The antibody Fv covered a face of a Streptococcus PqqD family protein made of a short hairpin of strands, the end of a neighbouring helix and the C-terminal tail.

Target sequence: MAYKISHDIDITEDNGYQVLHRYSDDTYFSLQKDYLFILLSYNGLNNLNDIAKVFSNHKGISINCSLEYVEKVQNYFISERIIFKDENKNHSY

Starting Fv: VH: QVQLQQSGAELSKPGASVKMSCKASGYNLKRLTIHWIKQRPGQGLEWIGYIIIKKGYAEYNQNFKDKATLTADKSSSTAYMELSSLTSEDSAVYYCARLPHVSTYWGQGTTLTVSS VL: DIQLTQSPSSLAVSAGDNVTMSCKSSQSLYSPLAQKNLLAWYQQKPGQSPKLLIYWASTRASGVPDRFTGSGSGTDFTLTISRVQVEDLAIYYCHQSRRGYTFGGGTKLEIK

Predicted starting complex, target first:
């Protein structure tokens, strides 16, 4: 199953910049430009390879370099609770 | 500044359900999230879950996913918790709270007594 | 699942003493996104709701006296109360928000 942006996260705008808001702890975060681009590719349908292909085309880099980079970014998003797998409808901690 | 007012004490029988409320008032209620916490007599604090009022979206502690149901009324800024299939283990004070790392607001607690 | 272990479970001291209590986490509480350790300390006096003392491991909440000091990082955290006063009689809980929302078991502070 593919990942999607957590329901706990909104992407919002502050003075022309996109920022993240996490509802559960009411915290605002900034992401670097490439991380934000990758984050916006998560829709519950795109797997890692799909996102890496889009990012490869966006940056003009090889698919292998893109896959390595996007995998690191995906692991970061999982670790920071920014994305989750939508296959499991009941989310528990 | 946000204030959280909880519904009154409940006396219930085993096997029943109970629904309690937590009404938020004050300023800056737009992105409000309410956490629920259980405290049995003489025991520590146990996190139940949270609900995002605006979205009606809830997340649960795995230990409570079959016990508690969290809902919200966006228009009144009120969160609700329903506890089902009550047992004596459910006798506790239940708090609602906003638990952001930079601020916290706790309700006064709702005492639930489940007696046979 | 992140477990928080508080020690000691209880202690009794005289007014004016300095007190130290520990909270140990089964996993690191550091968040690179937040650039903070996501650990808080709460005070619960008898018959009252919990009150936030410390967040982000070491930042005092508004209105909290400077005799309350939080320290530590990663997995090991400490709350220190200098010159303990009679009104500090309470149970102190640590709380993590790195993965889920977990409270420690509490440390009961009594004043002789």
């Amino acid at each position: 199953m593919a990942y999607k942006i957590s329901h706990d996260i909104d992407i919002t705008e502050d003075n022309g910049y996109q920022v993240l808001h996490r509802y559960s702890d009411d915290t605002y975060f900034s992401l670097q430009k490439d991380y934000l681009f990758i984050l916006l590719s998560y829709n519950g349908l795109n797997n890692l390879n799909d996102i890496a292909k889009v990012f490869s085309n966006h940056k003009g880099i090889s698919i292998n370099c893109s896959l390595e980079y996007v995998e690191k970014v995906q692991n970061y998003f999982i670790s920071e609770r920014i994305i989750f797998k939508d296959e499991n409808k009941n989310h528990s901690y | 500044q946000v204030q959280l007012q909880q519904s009154g004490a409940e006396l219930s029988k085993p096997g029943a359900s109970v629904k309690m409320s937590c009404k938020a008032s004050g300023y800056n209620l737009k992105r409000l999230t309410i956490h629920w916490i259980k405290q049995r007599p003489g025991q520590g604090l146990e996190w139940i879950g949270y609900i995002i009022i605006k979205k009606g979206y809830a997340e649960y502690n795995q230990n409570f996913k079959d016990k508690a149901t969290l809902t919200a009324d966006k228009s009144s800024s009120t969160a609700y918790m329903e506890l089902s299939s009550l047992t004596s283990e459910d006798s506790a004070v239940y708090y609602c709270a906003r638990l952001p790392h930079v601020s916290t607001y706790w309700g006064q607690g709702t005492t639930l007594t489940v007696s046979s | 699942d992140i477990q928080l272990t508080q020690s000691p479970s209880s202690l009794a001291v005289s007014a004016g003493d300095n007190v130290t209590m520990s909270c140990k986490s089964s996993q690191s509480l550091y968040s690179p996104l937040a650039q903070k350790n996501l650990l808080a300390w709460y005070q619960q006096k008898p018959g009252q709701s919990p009150k936030l003392l410390i967040y982000w491991a070491s930042t005092r909440a508004s209105g909290v006296p400077d005799r309350f000091t939080g320290s530590g990082s990663g997995t090991d955290f400490t709350l220190t109360i200098s010159r303990v006063q009679v009104e500090d009689l309470a149970i102190y809980y640590c709380h993590q928000s790195r993965r889920g929302y977990t409270f420690g078991g509490g440390t009961k502070l009594e004043i002789k």

No binding was measured, and all structures and effects described here came from structure prediction. Heavy and light chain residues carry H: and L:, target residues have no prefix, and numbering is sequential along each chain. The heavy chain gripped the hairpin turn, Y23 to D26, while the light chain reached F29 and the helix end around E80. Each step edited the parent sequence, the best design up to that point.

The first step was L to F at position L:33, where leucine rested against F29, Y76, E80 and I82 and made a backbone hydrogen bond to E80. Computed binding went down. Phenylalanine reached L31 and F77 as well, but the hydrogen bond disappeared and H:T33 lifted off S24. The ring may have been too bulky to fit without shifting the Fv.

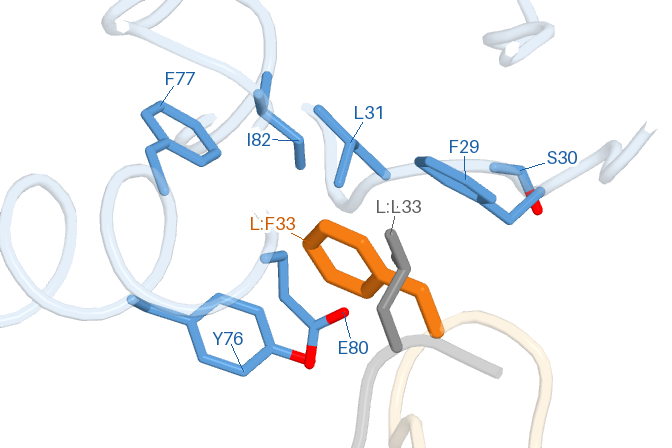
L to F at L:33 among F29, Y76, E80 and I82, with the old side chain gray, the new one orange and the target blue. Here and below, any dashes link polar atoms that lie close in one sampled model; the text counts only contacts that most of the models share.

Next came R to A at position L:99, whose arginine only grazed S79. Predicted affinity rose, and the alanine entered the parent sequence. It made little contact itself, just brushing R81, so the benefit probably came from removing a long, positive side chain near that target arginine.

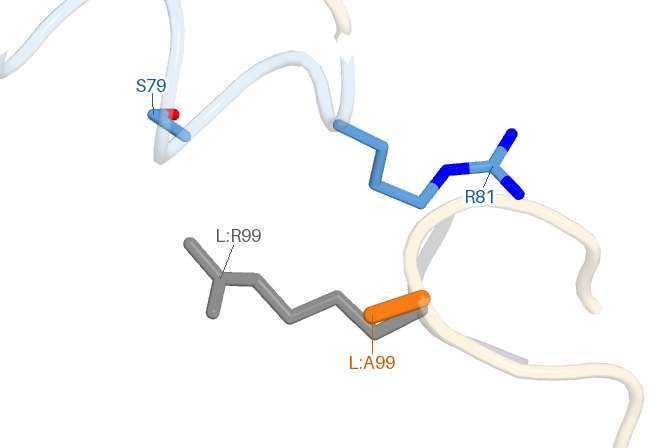
R to A at L:99, beside S79 and R81.

Step three tried P to D at position L:32, a proline in faint contact with Y76 and E80. This was predicted to diminish binding. Aspartate lay against Y76 and bonded to E80 through its backbone, but H:T33 lost its packing on Y23. An acid near E80, or the loss of proline's stiffness, may have outweighed the gains in this setting.

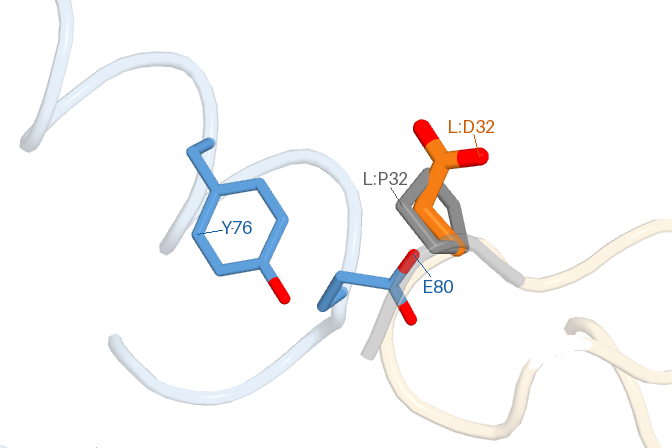
P to D at L:32, with Y76 and E80.

S to K at position L:97 replaced a serine whose backbone hydrogen-bonded to R81. The edit was predicted to boost binding and was kept. Lysine made the same backbone bond and nothing new, while L:L33 slipped off I82, so the contacts did not explain the gain.

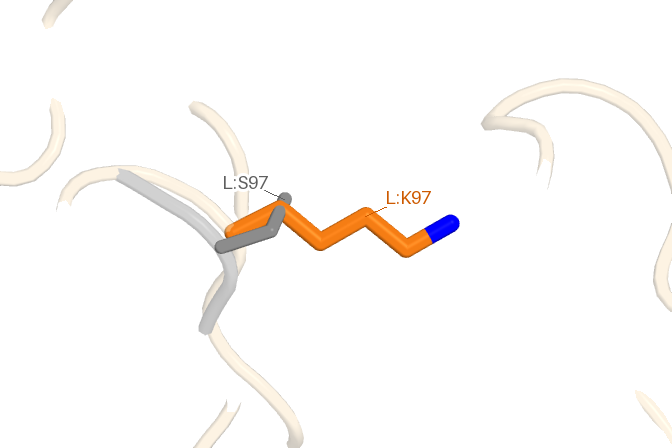
S to K at L:97, with no target residue near enough to draw.

Step five combined H to K at position H:101, K to T at L:97, A to D at L:99 and Y to F at L:101. The histidine had packed and hydrogen-bonded with D25, the tyrosine likewise with S24, the lysine's backbone had held R81, and the alanine had skimmed R81 and Y93. Predicted affinity fell. L:D99 formed a salt bridge with R81 and L:F101 stayed on S24, but the hydrogen bonds at the other edited sites and to S24 were gone. Those losses plausibly added up, though no single edit could be blamed.

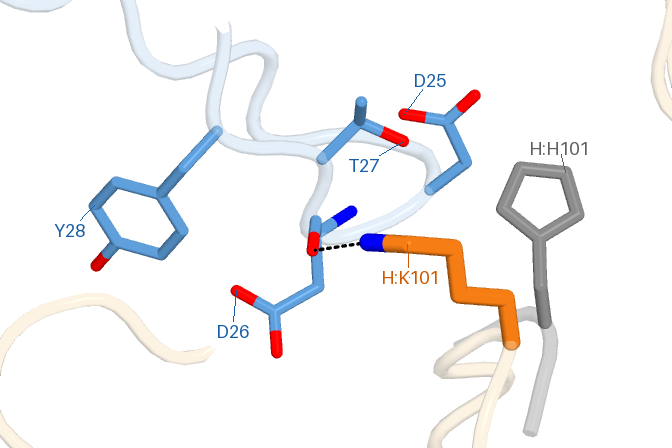
H to K at H:101, near D25, D26 and T27.

The sixth step made K to R at position H:55, P to K at H:100, H to N at H:101 and A to M at L:99. The old residues had touched, respectively, H7 and Y23, D26, D25, and the edges of R81 and Y93. Computed binding held about level, and the parent sequence stayed. H:R55 and H:K100 formed salt bridges with D10 and D26, H:N101 bonded to T27, and L:M99 met Y93, but hydrogen bonds to D25 and S79 were lost. Exposed salt bridges may have barely repaid the cost of shedding water.

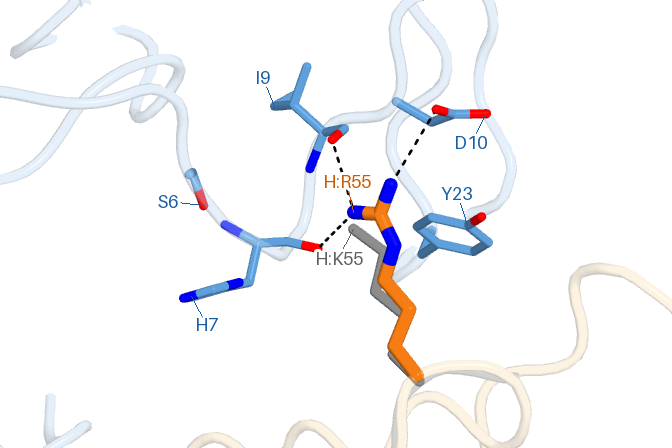
K to R at H:55, with H7, I9, D10 and Y23.

Step seven brought R to Q at position H:31, Y to L at H:50, K to W at H:54 and E to L at H:59. The arginine had engaged D10, H21 and Y23, the tyrosine S24, and the glutamate H91 and Y93, while the lysine hovered near D10 and Y23. Computed binding went down sharply. The Fv could no longer be placed reliably, leaving no new contacts to read. Changing so much of the polar surface at once probably undid the heavy chain's grip.

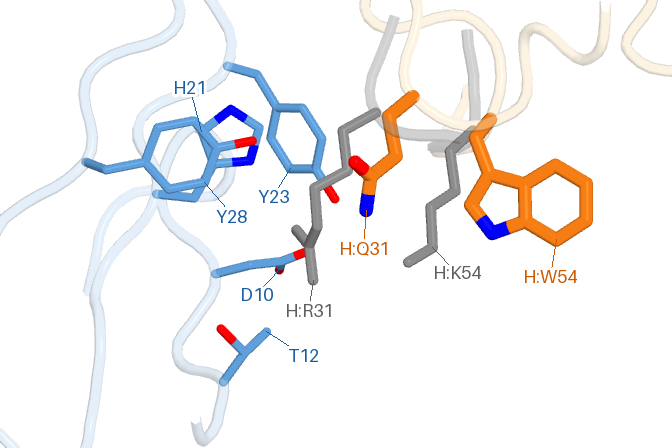
R to Q at H:31 and K to W at H:54, with D10, H21 and Y23.

In step eight the edits were R to L at position H:98, P to D at L:32, A to D at L:34 and Y to F at L:101. The arginine had paired with D26, the proline had brushed Y76 and E80, the alanine had no lasting contact, and the tyrosine had bonded to S24. Predicted affinity rose, and all four were carried forward. L:D34 formed a salt bridge with R22 and lay on F29, L:D32 made a backbone bond to E80, and L:F101 still covered S24. H:L98 made no stable contact, but H:Y27 and H:R31 took over D26, the latter giving up its polar links to D10, H21 and Y23. The R22 bridge was a plausible contributor, although both new acids sat near E80 and no edit could be credited alone. L:D32, unfavourable by itself earlier, was at least tolerated in this company.

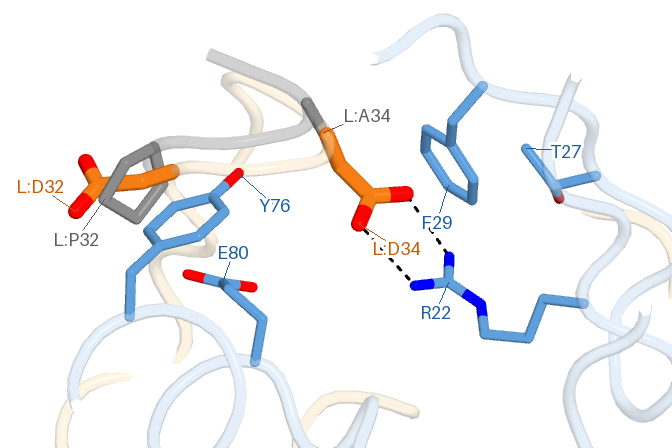
A to D at L:34 and P to D at L:32, with R22, F29, Y76 and E80.

Step nine introduced Y to H at position H:50, L to I at L:33, K to H at L:97 and G to D at L:100. The tyrosine had rested on S24 and the leucine on F29, E80 and I82; the lysine and glycine had scarcely reached D25 and Y93. The set was predicted to diminish binding. L:H97 bonded to D25 and L:I33 added Y76, but L:D100 found no partner, H:H50 drew back from S24, and H:T33 and H:K54 let go of Y23. A looser hold on the turn was a likely cause.

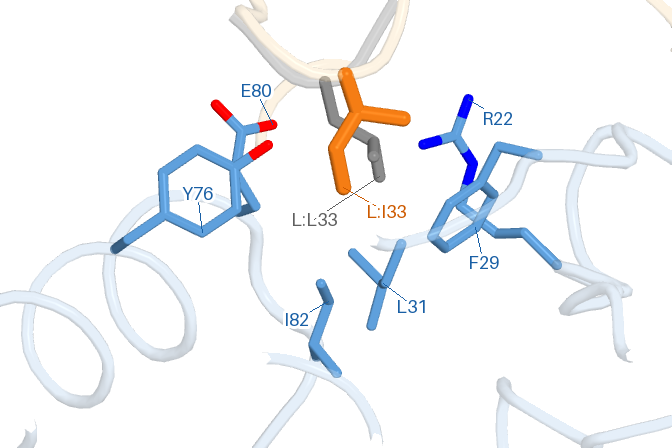
L to I at L:33, among F29, Y76, E80 and I82.

A to D at position L:99 then came alone, replacing an alanine that now leaned on R81. Predicted affinity was essentially unchanged, and alanine stayed. Aspartate formed a salt bridge with R81, while H:E59 lost its bond to H91. This suggested that shedding the original arginine had mattered more than supplying an opposite charge.

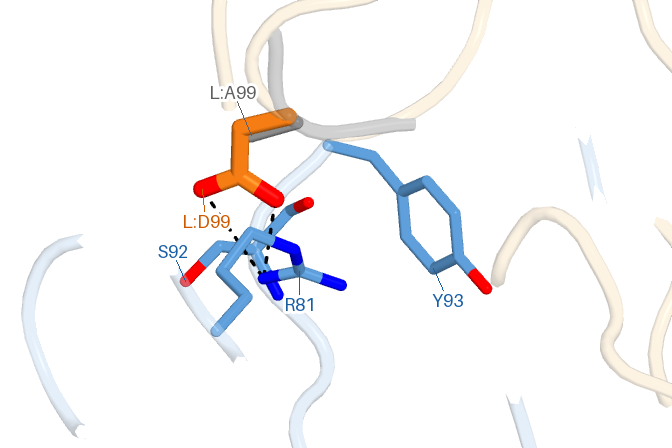
A to D at L:99, with R81, S92 and Y93.

Step eleven joined Y to R at position H:27, Y to D at H:50, L to Y at L:33 and A to V at L:99. These residues had packed against D26, S24, the F29 patch and R81, respectively. Computed binding fell steeply. H:R27 lost D26, H:D50 hardly reached S24, and H:R31 swung from D26 back to D10. L:Y33 traded I82 for L31 and Y76, and L:V99 added Y93. A weakened hold on the turn and crowding at L:33 could each have contributed.

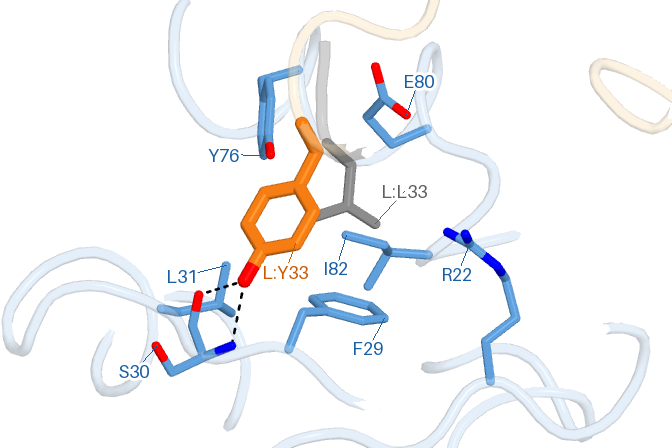
L to Y at L:33, with F29, L31, Y76, E80 and I82.

Y to D at position H:57 removed a ring that lay against H7. Computed binding hardly moved, so the edit was not kept. Aspartate still touched H7, and H:Y50 gained a bond to D8 as H:K54 lost one to Y23. This rim position apparently did not need an aromatic residue.

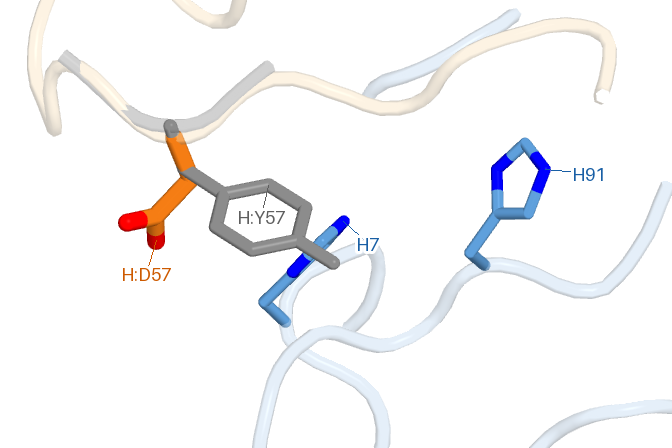
Y to D at H:57, with H7 and H91.

Step thirteen was G to M at position L:100, where glycine had only a glancing contact with Y93. Predicted affinity stayed much the same, and the parent sequence stood. Methionine merely brushed R81, probably finding no pocket to fill.

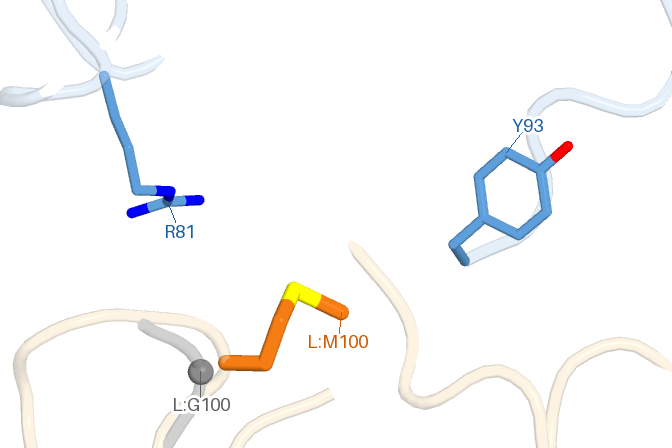
G to M at L:100, near R81 and Y93.

Step fourteen made D to F at position L:32, L to F at L:33, D to H at L:34 and R to G at L:98. L:D32 had bonded to E80 through its backbone, L:L33 had occupied the F29 patch, L:D34 had paired with R22, and L:R98 had held S79 and E80. Computed binding went down. The phenylalanines added packing, reaching Y76 and, for L:F33, also L31, Y35 and F77, but the salt bridges to R22 and E80 vanished. Extra hydrophobic contact seemingly could not replace them, and L:F33 had already been unfavourable alone.

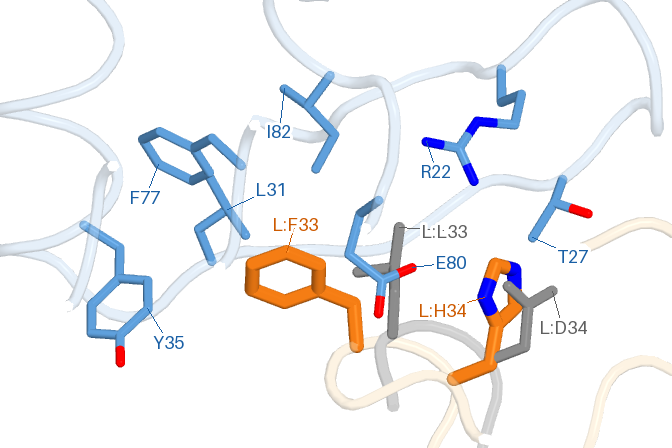
L to F at L:33 and D to H at L:34, with R22, L31, F77, E80 and I82.

G to N at position L:100 again replaced the glycine at the fringe of Y93. There was no clear change in predicted affinity, and glycine remained. Like methionine, asparagine only skimmed R81, suggesting that this position offered little to bind.

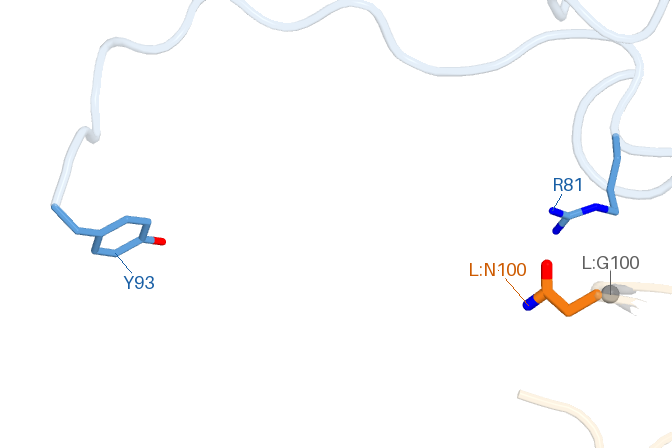
G to N at L:100, near R81 and Y93.

Step sixteen tested L to Y at position L:33 by itself, replacing the leucine on F29, E80 and I82. This was predicted to diminish binding greatly. Tyrosine kept those neighbours and added L31, Y76 and a backbone bond to E80, so lost contacts at this site were not the explanation. More likely the ring crowded the patch and its hydroxyl was poorly accommodated. This edit alone could have accounted for the fall in step eleven.

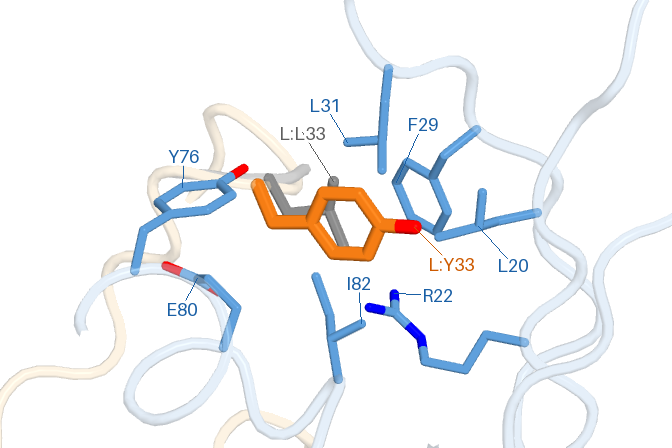
L to Y at L:33, surrounded by L20, F29, L31, Y76, E80 and I82.

L to W at position H:99 enlarged a residue that just reached S24 and D25. Computed binding was about the same, and leucine was retained. Tryptophan came no closer to either, so its bulk presumably lay away from the target.

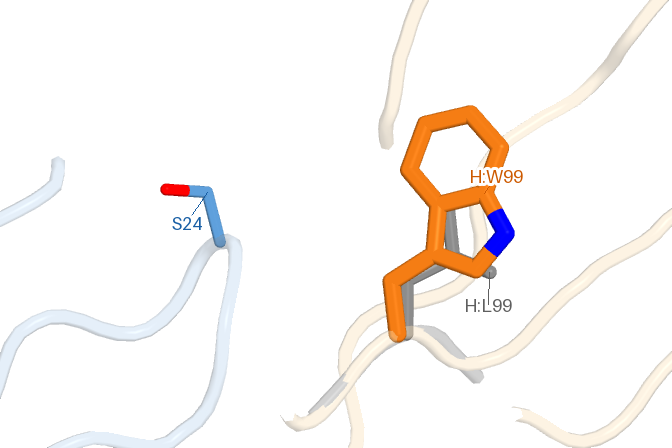
L to W at H:99, near S24.

The best design was the one from step eight, carrying H:L98, L:D32, L:D34, L:K97, L:A99 and L:F101. Its interface was confidently modelled, and its predicted affinity was far above that of the start.

Final Fv: VH: QVQLQQSGAELSKPGASVKMSCKASGYNLKRLTIHWIKQRPGQGLEWIGYIIIKKGYAEYNQNFKDKATLTADKSSSTAYMELSSLTSEDSAVYYCALLPHVSTYWGQGTTLTVSS VL: DIQLTQSPSSLAVSAGDNVTMSCKSSQSLYSDLDQKNLLAWYQQKPGQSPKLLIYWASTRASGVPDRFTGSGSGTDFTLTISRVQVEDLAIYYCHQKRAGFTFGGGTKLEIK

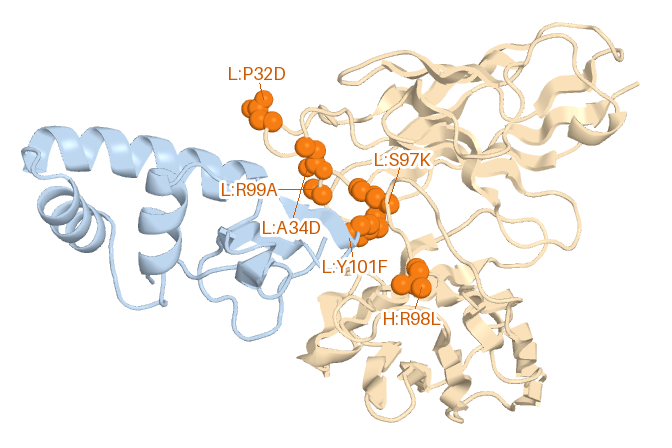
The final complex, with the target pale blue, the Fv pale orange and side chains that differ from the start as orange spheres.

The predictions favoured a binder that enclosed the target's Y23 to D26 turn with hydrogen-bonding and aromatic side chains: H:T33 and H:H35 on its backbone, H:Y50 and L:F101 on S24, H:H101 on D25, and H:Y27 with a basic H:R31 on D26. Around it, the best design matched charges, setting H:K55 against D10, L:D34 against R22 and L:R98 against E80, although these roles were inferred from contacts and combined edits. Single edits gave firmer guidance: leucine at L:33 for the patch of F29 and I82, lysine over serine at L:97, and alanine or aspartate at L:99 beside R81. The models argued against aromatic rings at L:33, especially tyrosine, arginine at L:99, and stripping several contacts from the turn at once. Edits at H:57, H:99 and L:100 made little predicted difference, and additional contacts alone were a poor guide to higher computed affinity.